Substitutions in a nanobody against bacterial lactoylglutathione lyase

The target, bacterial lactoylglutathione lyase: MIHHVSVGTNDVDRARAFYDPLMALLGYRNVRDYPHSLDYGVTDVVFCVETPVNGERASAGNGVHICFEAADRETVREFYRLALKLGGTDEGAPGTRPNYDAHYYGAFVRDPDGNKIEAVTFVAK

The starting nanobody, numbered sequentially like the target: QVQLVESGGGLVQAEGSLRLSCLVSGDISNVRSMGWYRQAPGKQREFVARITVADITIYADSVRGRFTISKDNSKKTLYLQMGSLQPEDTAVYYCRLDKRGSYWGQGTQVTVSS

Backbone model:
Amino acid sequence: MIHHVSVGTNDVDRARAFYDPLMALLGYRNVRDYPHSLDYGVTDVVFCVETPVNGERASAGNGVHICFEAADRETVREFYRLALKLGGTDEGAPGTRPNYDAHYYGAFVRDPDGNKIEAVTFVAK
Amino acid sequence: QVQLVESGGGLVQAEGSLRLSCLVSGDISNVRSMGWYRQAPGKQREFVARITVADITIYADSVRGRFTISKDNSKKTLYLQMGSLQPEDTAVYYCRLDKRGSYWGQGTQVTVSS
Repeated sequence: MIHHVSVGTNDVDRARAFYDPLMALLGYRNVRDYPHSLDYGVTDVVFCVETPVNGERASAGNGVHICFEAADRETVREFYRLALKLGGTDEGAPGTRPNYDAHYYGAFVRDPDGNKIEAVTFVAK
Repeated sequence: QVQLVESGGGLVQAEGSLRLSCLVSGDISNVRSMGWYRQAPGKQREFVARITVADITIYADSVRGRFTISKDNSKKTLYLQMGSLQPEDTAVYYCRLDKRGSYWGQGTQVTVSS
């Protein structure tokens, strides 16, 4: 099991405005109060957004994405709608993708730093 | 382990109201959300409403504006206040807890007569 994942940002305040509402929708909260990072989880941190330790600009890795489990299809649809409203960009509208899995329902966006993220559910309808 | 027990169902006239409760017992650590689903005879189970640990609510379009989901963390209880009930709302209503996978209650029958 992966314990946690971190992605980079060049603007923590902008990232907070994007991720706080999206993570809350997915059932997470920022569980620490650090000025240079966002640390989301329920009890333990599972997803972080932070400025790079080496002081260089953050960049998204080509071919990398982070997928979050959503409780149901309604959450996937709201994730997509809200992410676009909050300054994300479209990478795949909510829908089934039968070549992945018969129960797959997911959506893809990029955050304001270009990190690709997905919300998915396998819960029927 | 986690147990979910629904209550508050019954027979009600159209345009009436009911309040469903779901009592949660057991280990609720790492619960992300709780919600309500329903299943009418011969139909698939469908989503009704959900509330996250951060108090974000989501409703199915068919119930938006008529139903209200809420929770009381001190009582470990999830609620569904149902108003303006119609015969189409007739179903068994299930409480669901989203933790790591899903936990389901046994359901409570709601019957709305015309």

Every structure and binding effect here is computed, not measured.

Does binding to the target get worse or better with the p.Ser33Asp variant?

Prediction: Much worse, most likely. Ser33 in the binder's CDR1 only grazes target Ala71, yet with aspartate the complex cannot be modelled reliably. A negative charge may be unwelcome near target Glu69 and Asp72. The starting sequence remains the working design.

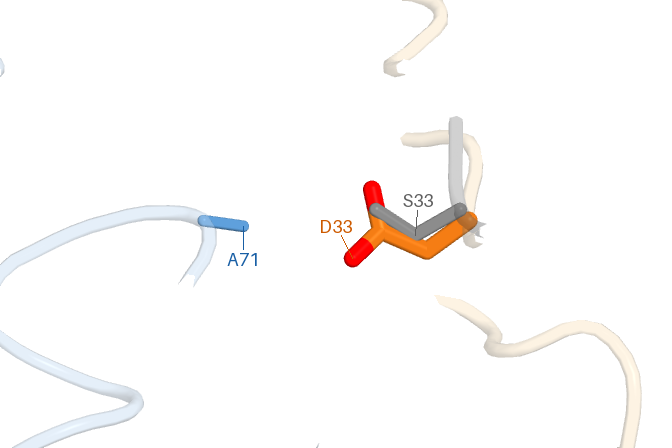
p.Ser33Asp beside target Ala71, with the old side chain gray, the new one orange and target residues blue. Only one of the repeated predictions is pictured each time, with dashes for its possible hydrogen bonds; some don't hold up in repeat predictions, and the text doesn't count them.

Is the p.Arg100Ser variant predicted to bind the target more strongly?

Prediction: No, it appears comparable. The binder's CDR3 arginine brushes target Met1, while serine makes no lasting contact. That touch seems dispensable, but the substitution is not kept.

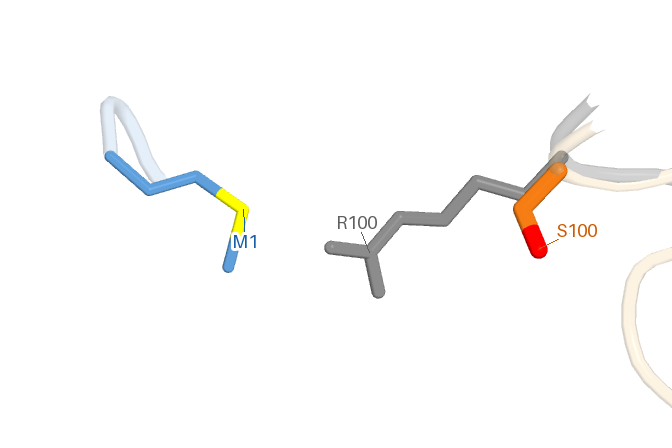
p.Arg100Ser with target Met1.

Does p.Ile56Met + p.Arg96Trp weaken or strengthen binding?

Prediction: Neither; it's steady. Methionine in CDR2 rests on target Ala24 and Leu25, as isoleucine does. Tryptophan in CDR3 trades arginine's hydrogen bond to the target's Ala71 backbone for packing on that residue. Other binder contacts come and go, perhaps cancelling out, and neither substitution is retained.

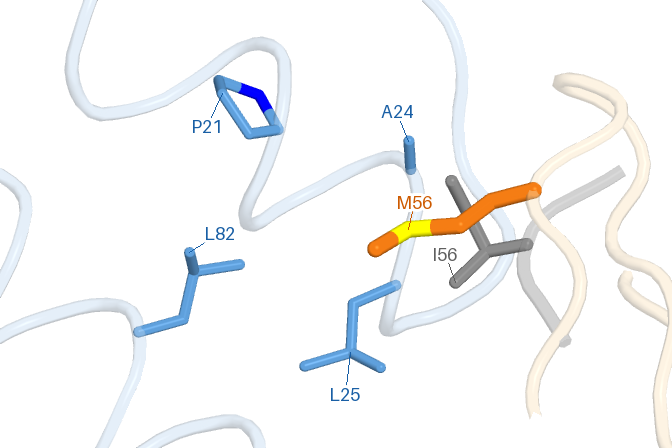
p.Ile56Met with target Pro21, Ala24, Leu25 and Leu82.

Does the p.Val31Ile + p.Arg96Ile variant weaken or strengthen the association with the target?

Prediction: It does neither. Either side chain at CDR1 position 31 merely skims target Val42. Ile96 gives up the hydrogen bond to target Ala71 with nothing in its place, suggesting that the bond is not essential here. The working design is unchanged.

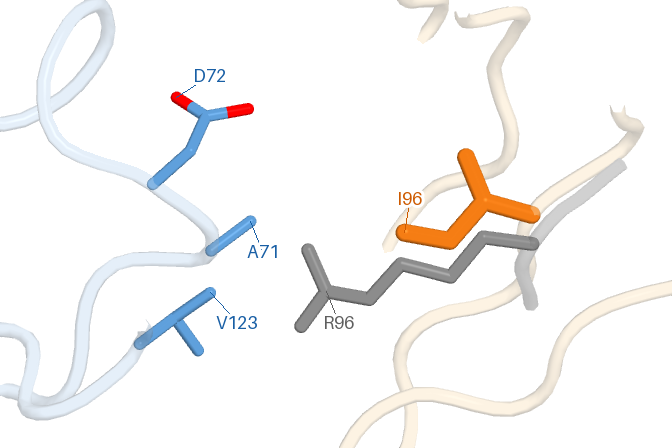
p.Arg96Ile with target Ala71, Asp72 and Val123.

Imagine a binder that differs from the working design only by p.Ile56Val. How would its affinity compare?

Prediction: Much higher affinity. Valine still sits against target Ala24 and Leu25, and binder Arg32 gains a hydrogen bond to the target's Leu26 backbone. That bond also appears in the Met56 variant, with no overall benefit, so the contacts do not fully explain the gain. This becomes the working design.

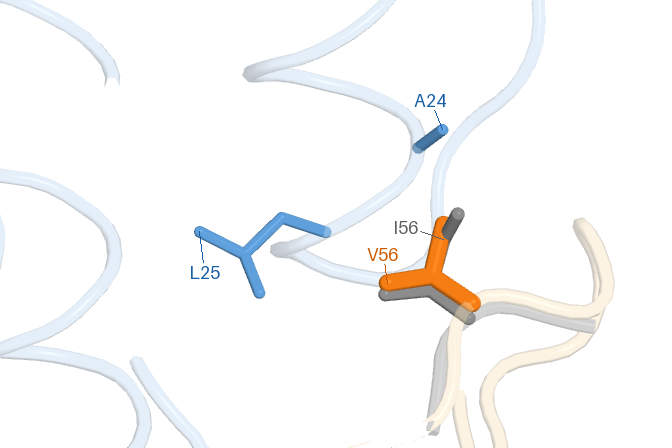
p.Ile56Val with target Ala24 and Leu25.

Is binding better or worse with p.Val56Asn?

Prediction: Much worse, most likely, with no dependable binding arrangement. A small polar amide probably makes a poor cover for target Ala24 and Leu25, the nonpolar patch at a helix end where valine sits. Val56 stays.

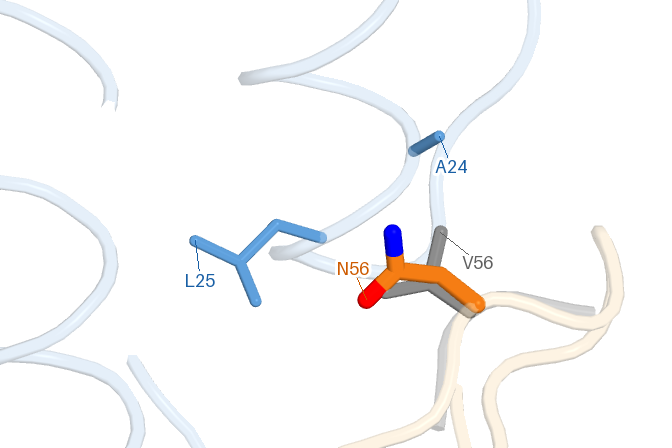
p.Val56Asn with target Ala24 and Leu25.

Is the p.Arg50Lys variant expected to bind more tightly?

Prediction: No, it appears to bind far more weakly. Lysine preserves this CDR2 position's salt bridge to target Asp72 and hydrogen-bonds to target Thr75. However, arginine's packing on target Ala71 disappears, as does the hydrogen bond from binder framework Tyr37 to target Asp72. Arginine stays; its broad, flat guanidinium group seems to matter beyond its charge.

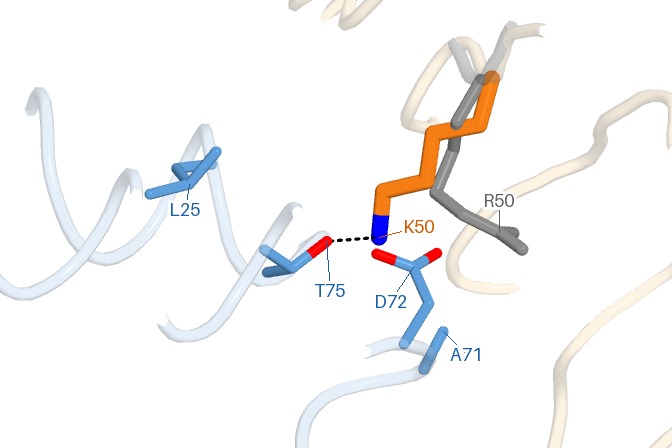
p.Arg50Lys with target Leu25, Ala71, Asp72 and Thr75.

Does p.Arg32Gly + p.Ser33His strengthen or weaken binding?

Prediction: It weakens binding greatly, leaving the nanobody's placement uncertain. Binder Arg32 in CDR1 lies against target Gly27, Tyr28 and Val42, and hydrogen-bonds to Tyr28 and the backbones of Leu26 and Glu69. Glycine has no side chain to do this, while histidine may crowd target Ala71. Either could be responsible, and both are dropped.

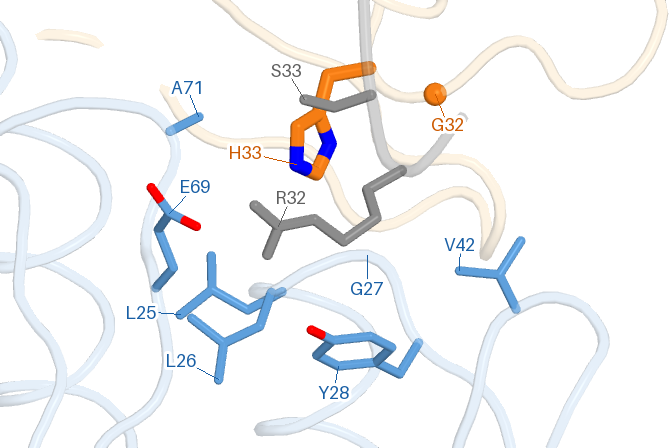
p.Arg32Gly + p.Ser33His with target Leu25 to Tyr28, Val42, Glu69 and Ala71.

What does p.Arg96Tyr + p.Arg100Leu do to the association?

Prediction: It weakens it sharply. Binder Arg96 here hydrogen-bonds to target Ala71 and leans on Val123, whereas tyrosine hardly reaches Ala71. Leu100 lets go of target Met1, and binder Arg32 and Tyr37 also lose hydrogen bonds. Each arginine was replaced earlier without evident cost, so the new side chains, their combination or the Val56 background may be responsible. Both arginines remain.

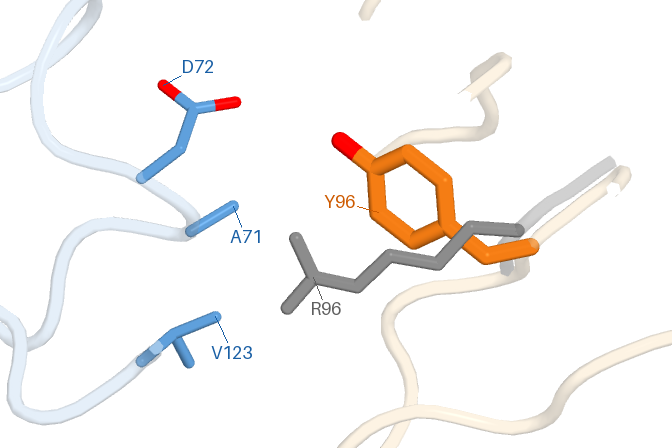
p.Arg96Tyr with target Ala71, Asp72 and Val123.

Suppose the working design carries p.Thr52Ser + p.Arg96Lys. How would its affinity compare?

Prediction: Much lower affinity. Both residues keep their hydrogen bonds to the target backbone, position 52 in CDR2 to Ala24 and position 96 to Ala71. But serine, lacking threonine's methyl group, no longer packs on target Leu25 and Gly27, and lysine leaves target Val123. Lost packing at either site may outweigh a new contact between binder Ile58 and target Glu78. The pair is set aside.

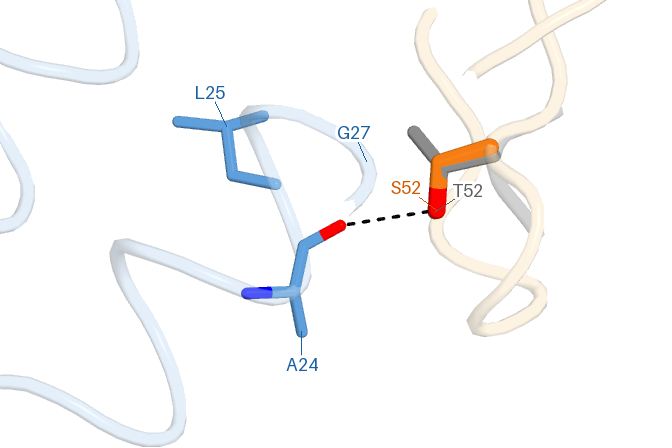
p.Thr52Ser with target Ala24, Leu25 and Gly27.

Does binding get worse or better with p.Ile58Leu + p.Asp98Glu?

Prediction: Better, most likely. Leucine in CDR2 keeps touching target Leu25 and Thr75 while shifting from Glu74 to Glu78, a turn further along the helix. Glutamate in CDR3 meets target Ala71 as aspartate does, and binder Arg32 slips off target Val42. Leucine's branching may suit the helix surface, but neither substitution is tested alone. Both enter the working design.

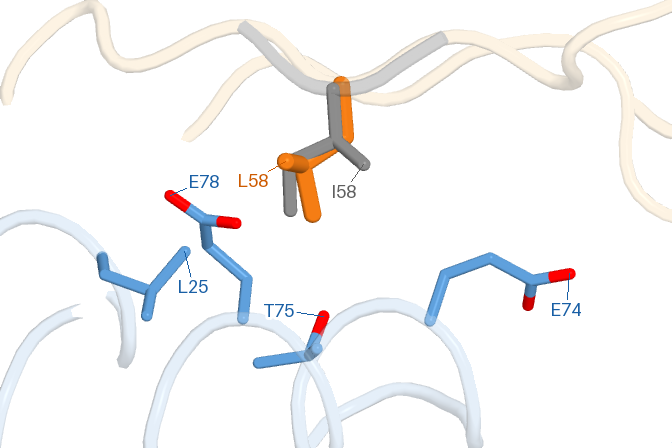
p.Ile58Leu with target Leu25, Glu74, Thr75 and Glu78.

Is the p.Arg50Asn variant predicted to bind more strongly?

Prediction: No, it appears far weaker, and no trustworthy complex emerges. Short and neutral, asparagine cannot form arginine's salt bridge to target Asp72 and probably covers less of Ala71. Arg50 stays.

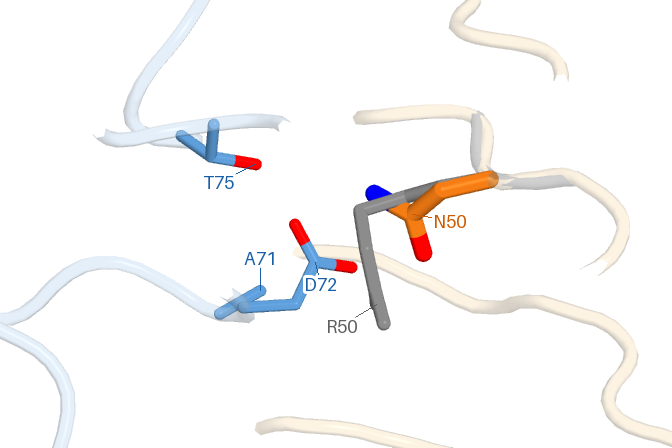
p.Arg50Asn laid onto the working design's pose, with target Ala71, Asp72 and Thr75.

Does p.Asn30Tyr + p.Arg50Tyr weaken or strengthen binding?

Prediction: It weakens binding severely, with the docking left in doubt. Bulky rings replace both Asn30, which hydrogen-bonds from CDR1 to target Thr43, and Arg50, the partner of target Asp72. Given the other position 50 variants, losing arginine could suffice, so the effect of Tyr30 is unknown. Neither is kept.

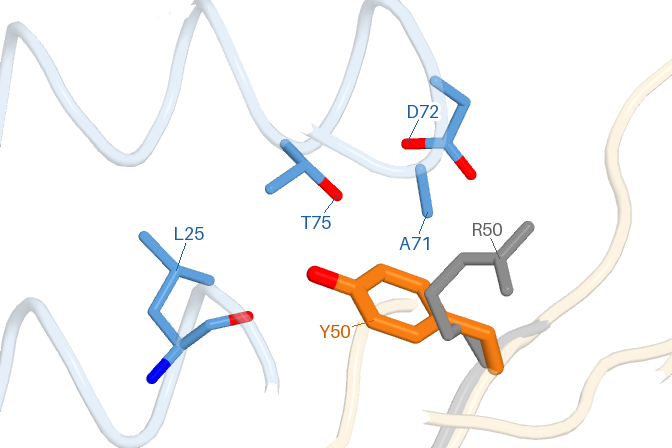
p.Arg50Tyr laid onto the working design's pose, with target Leu25, Ala71, Asp72 and Thr75.

Does p.Val53Ile + p.Val56Tyr weaken or strengthen the association?

Prediction: It strengthens it. Ile53 in CDR2 extends from target Gly27 to Arg29 and Val42. Tyr56 still covers target Ala24 and Leu25, but also reaches Glu78 and Leu82 and hydrogen-bonds to Glu78. Unlike asparagine, tyrosine offers a broad nonpolar face along with its polar tip. Either enlarged footprint could explain the gain, and the working design takes both substitutions.

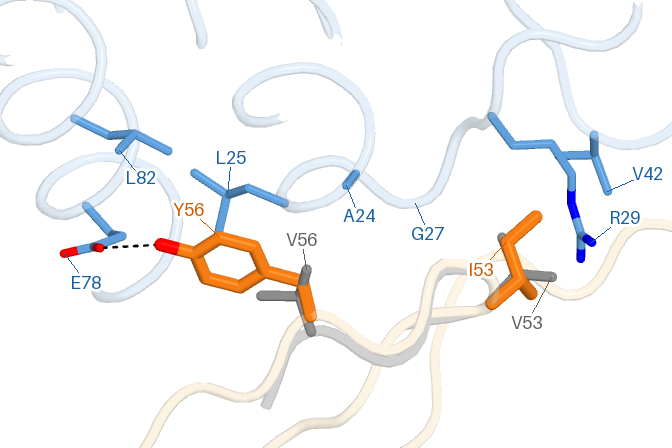
p.Val53Ile + p.Val56Tyr with target Ala24, Leu25, Gly27, Arg29, Val42, Glu78 and Leu82.

Picture the working design with only p.Arg96Trp added. How would its affinity compare?

Prediction: Lower affinity. Binder Arg96 now forms a salt bridge to target Asp72 as well as its hydrogen bond to Ala71. Tryptophan only rests against Ala71, and binder Arg32 loses its hydrogen bond to target Tyr28. The salt bridge, absent at the start, may explain why tryptophan is costly here but seemed tolerable alongside Met56. Arg96 stays.

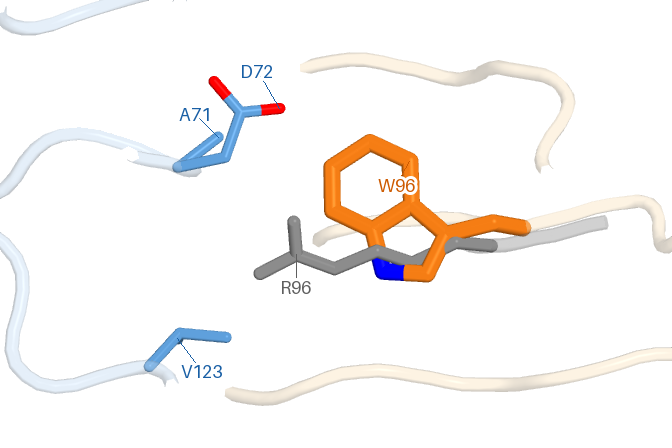
p.Arg96Trp with target Ala71, Asp72 and Val123.

Is binding worse or better with p.Arg32Tyr?

Prediction: Much worse, most likely. Tyrosine touches only target Gly27, giving up arginine's hydrogen bonds to target Leu26, Tyr28 and Glu69. Binder Arg50 also loses a hydrogen bond to target Thr75. A rigid ring apparently cannot stand in for a flexible side chain rich in hydrogen-bond donors, so arginine remains.

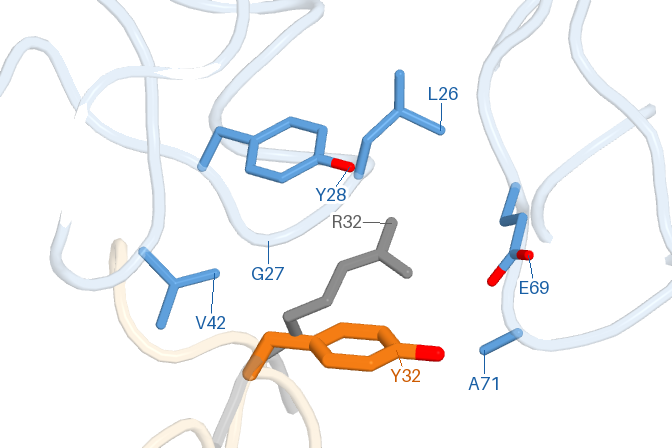
p.Arg32Tyr with target Leu26, Gly27, Tyr28, Val42, Glu69 and Ala71.

Is the p.Arg50Gln + p.Thr52Tyr variant expected to bind more strongly?

Prediction: No, it appears far weaker, with no convincing modelled fit. Glutamine lacks the charge to pair with target Asp72, and tyrosine may be too large for threonine's niche against target Ala24, Leu25 and Gly27. Their effects cannot be separated, and both are discarded.

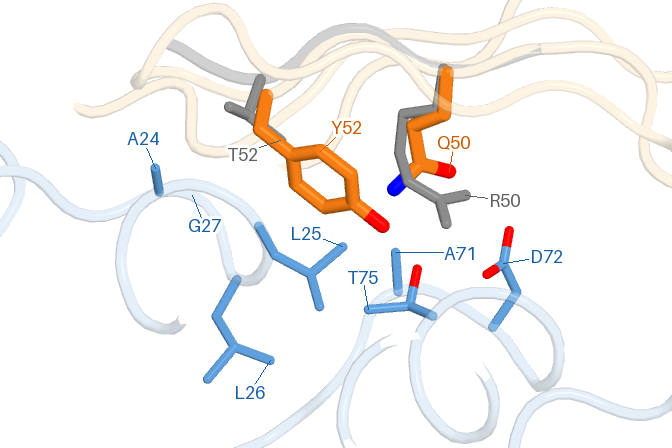
p.Arg50Gln + p.Thr52Tyr laid onto the working design's pose, with target Ala24 to Gly27, Ala71, Asp72 and Thr75.

The best design overall carries p.Val53Ile + p.Ile56Tyr + p.Ile58Leu + p.Asp98Glu. Its interface is modelled with confidence, and it is predicted to bind far better than the starting nanobody.

Its sequence: QVQLVESGGGLVQAEGSLRLSCLVSGDISNVRSMGWYRQAPGKQREFVARITIADYTLYADSVRGRFTISKDNSKKTLYLQMGSLQPEDTAVYYCRLEKRGSYWGQGTQVTVSS

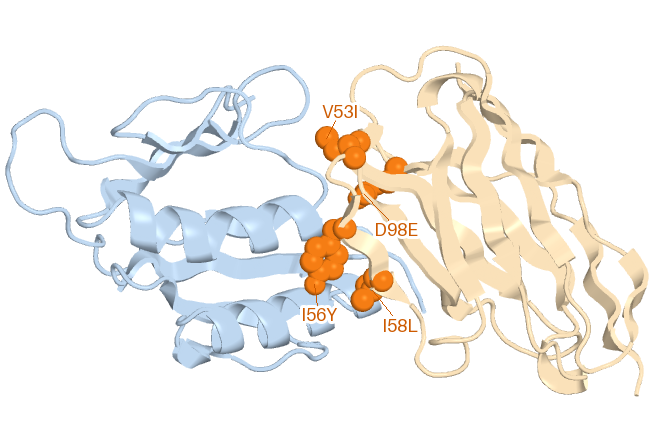
The whole final complex, with the target pale blue, the binder pale orange and side chains that differ from the start as orange spheres.

For this target, the predictions favor arginine at binder positions 32 and 50. Arg32 hydrogen-bonds to target Leu26, Tyr28 and Glu69, while Arg50 pairs with target Asp72, supported by binder Tyr37 and, in the later designs, Arg96. Around target Ala24, Leu25 and Gly27 and the helix bearing Glu78, they favor CDR2 side chains with nonpolar surface: Thr52, Ile53, Leu58, and valine or tyrosine at 56. The gains from Ile53 with Tyr56, and from Leu58 with Glu98, are established only as pairs.

The predictions argue against replacing Arg50, even with lysine, against losing Arg32, and against aspartate at 33, asparagine at 56 or tryptophan at 96 once the salt bridge there has formed. Ser33 and Thr52 are safest left alone, although the evidence for Thr52 comes only from paired substitutions.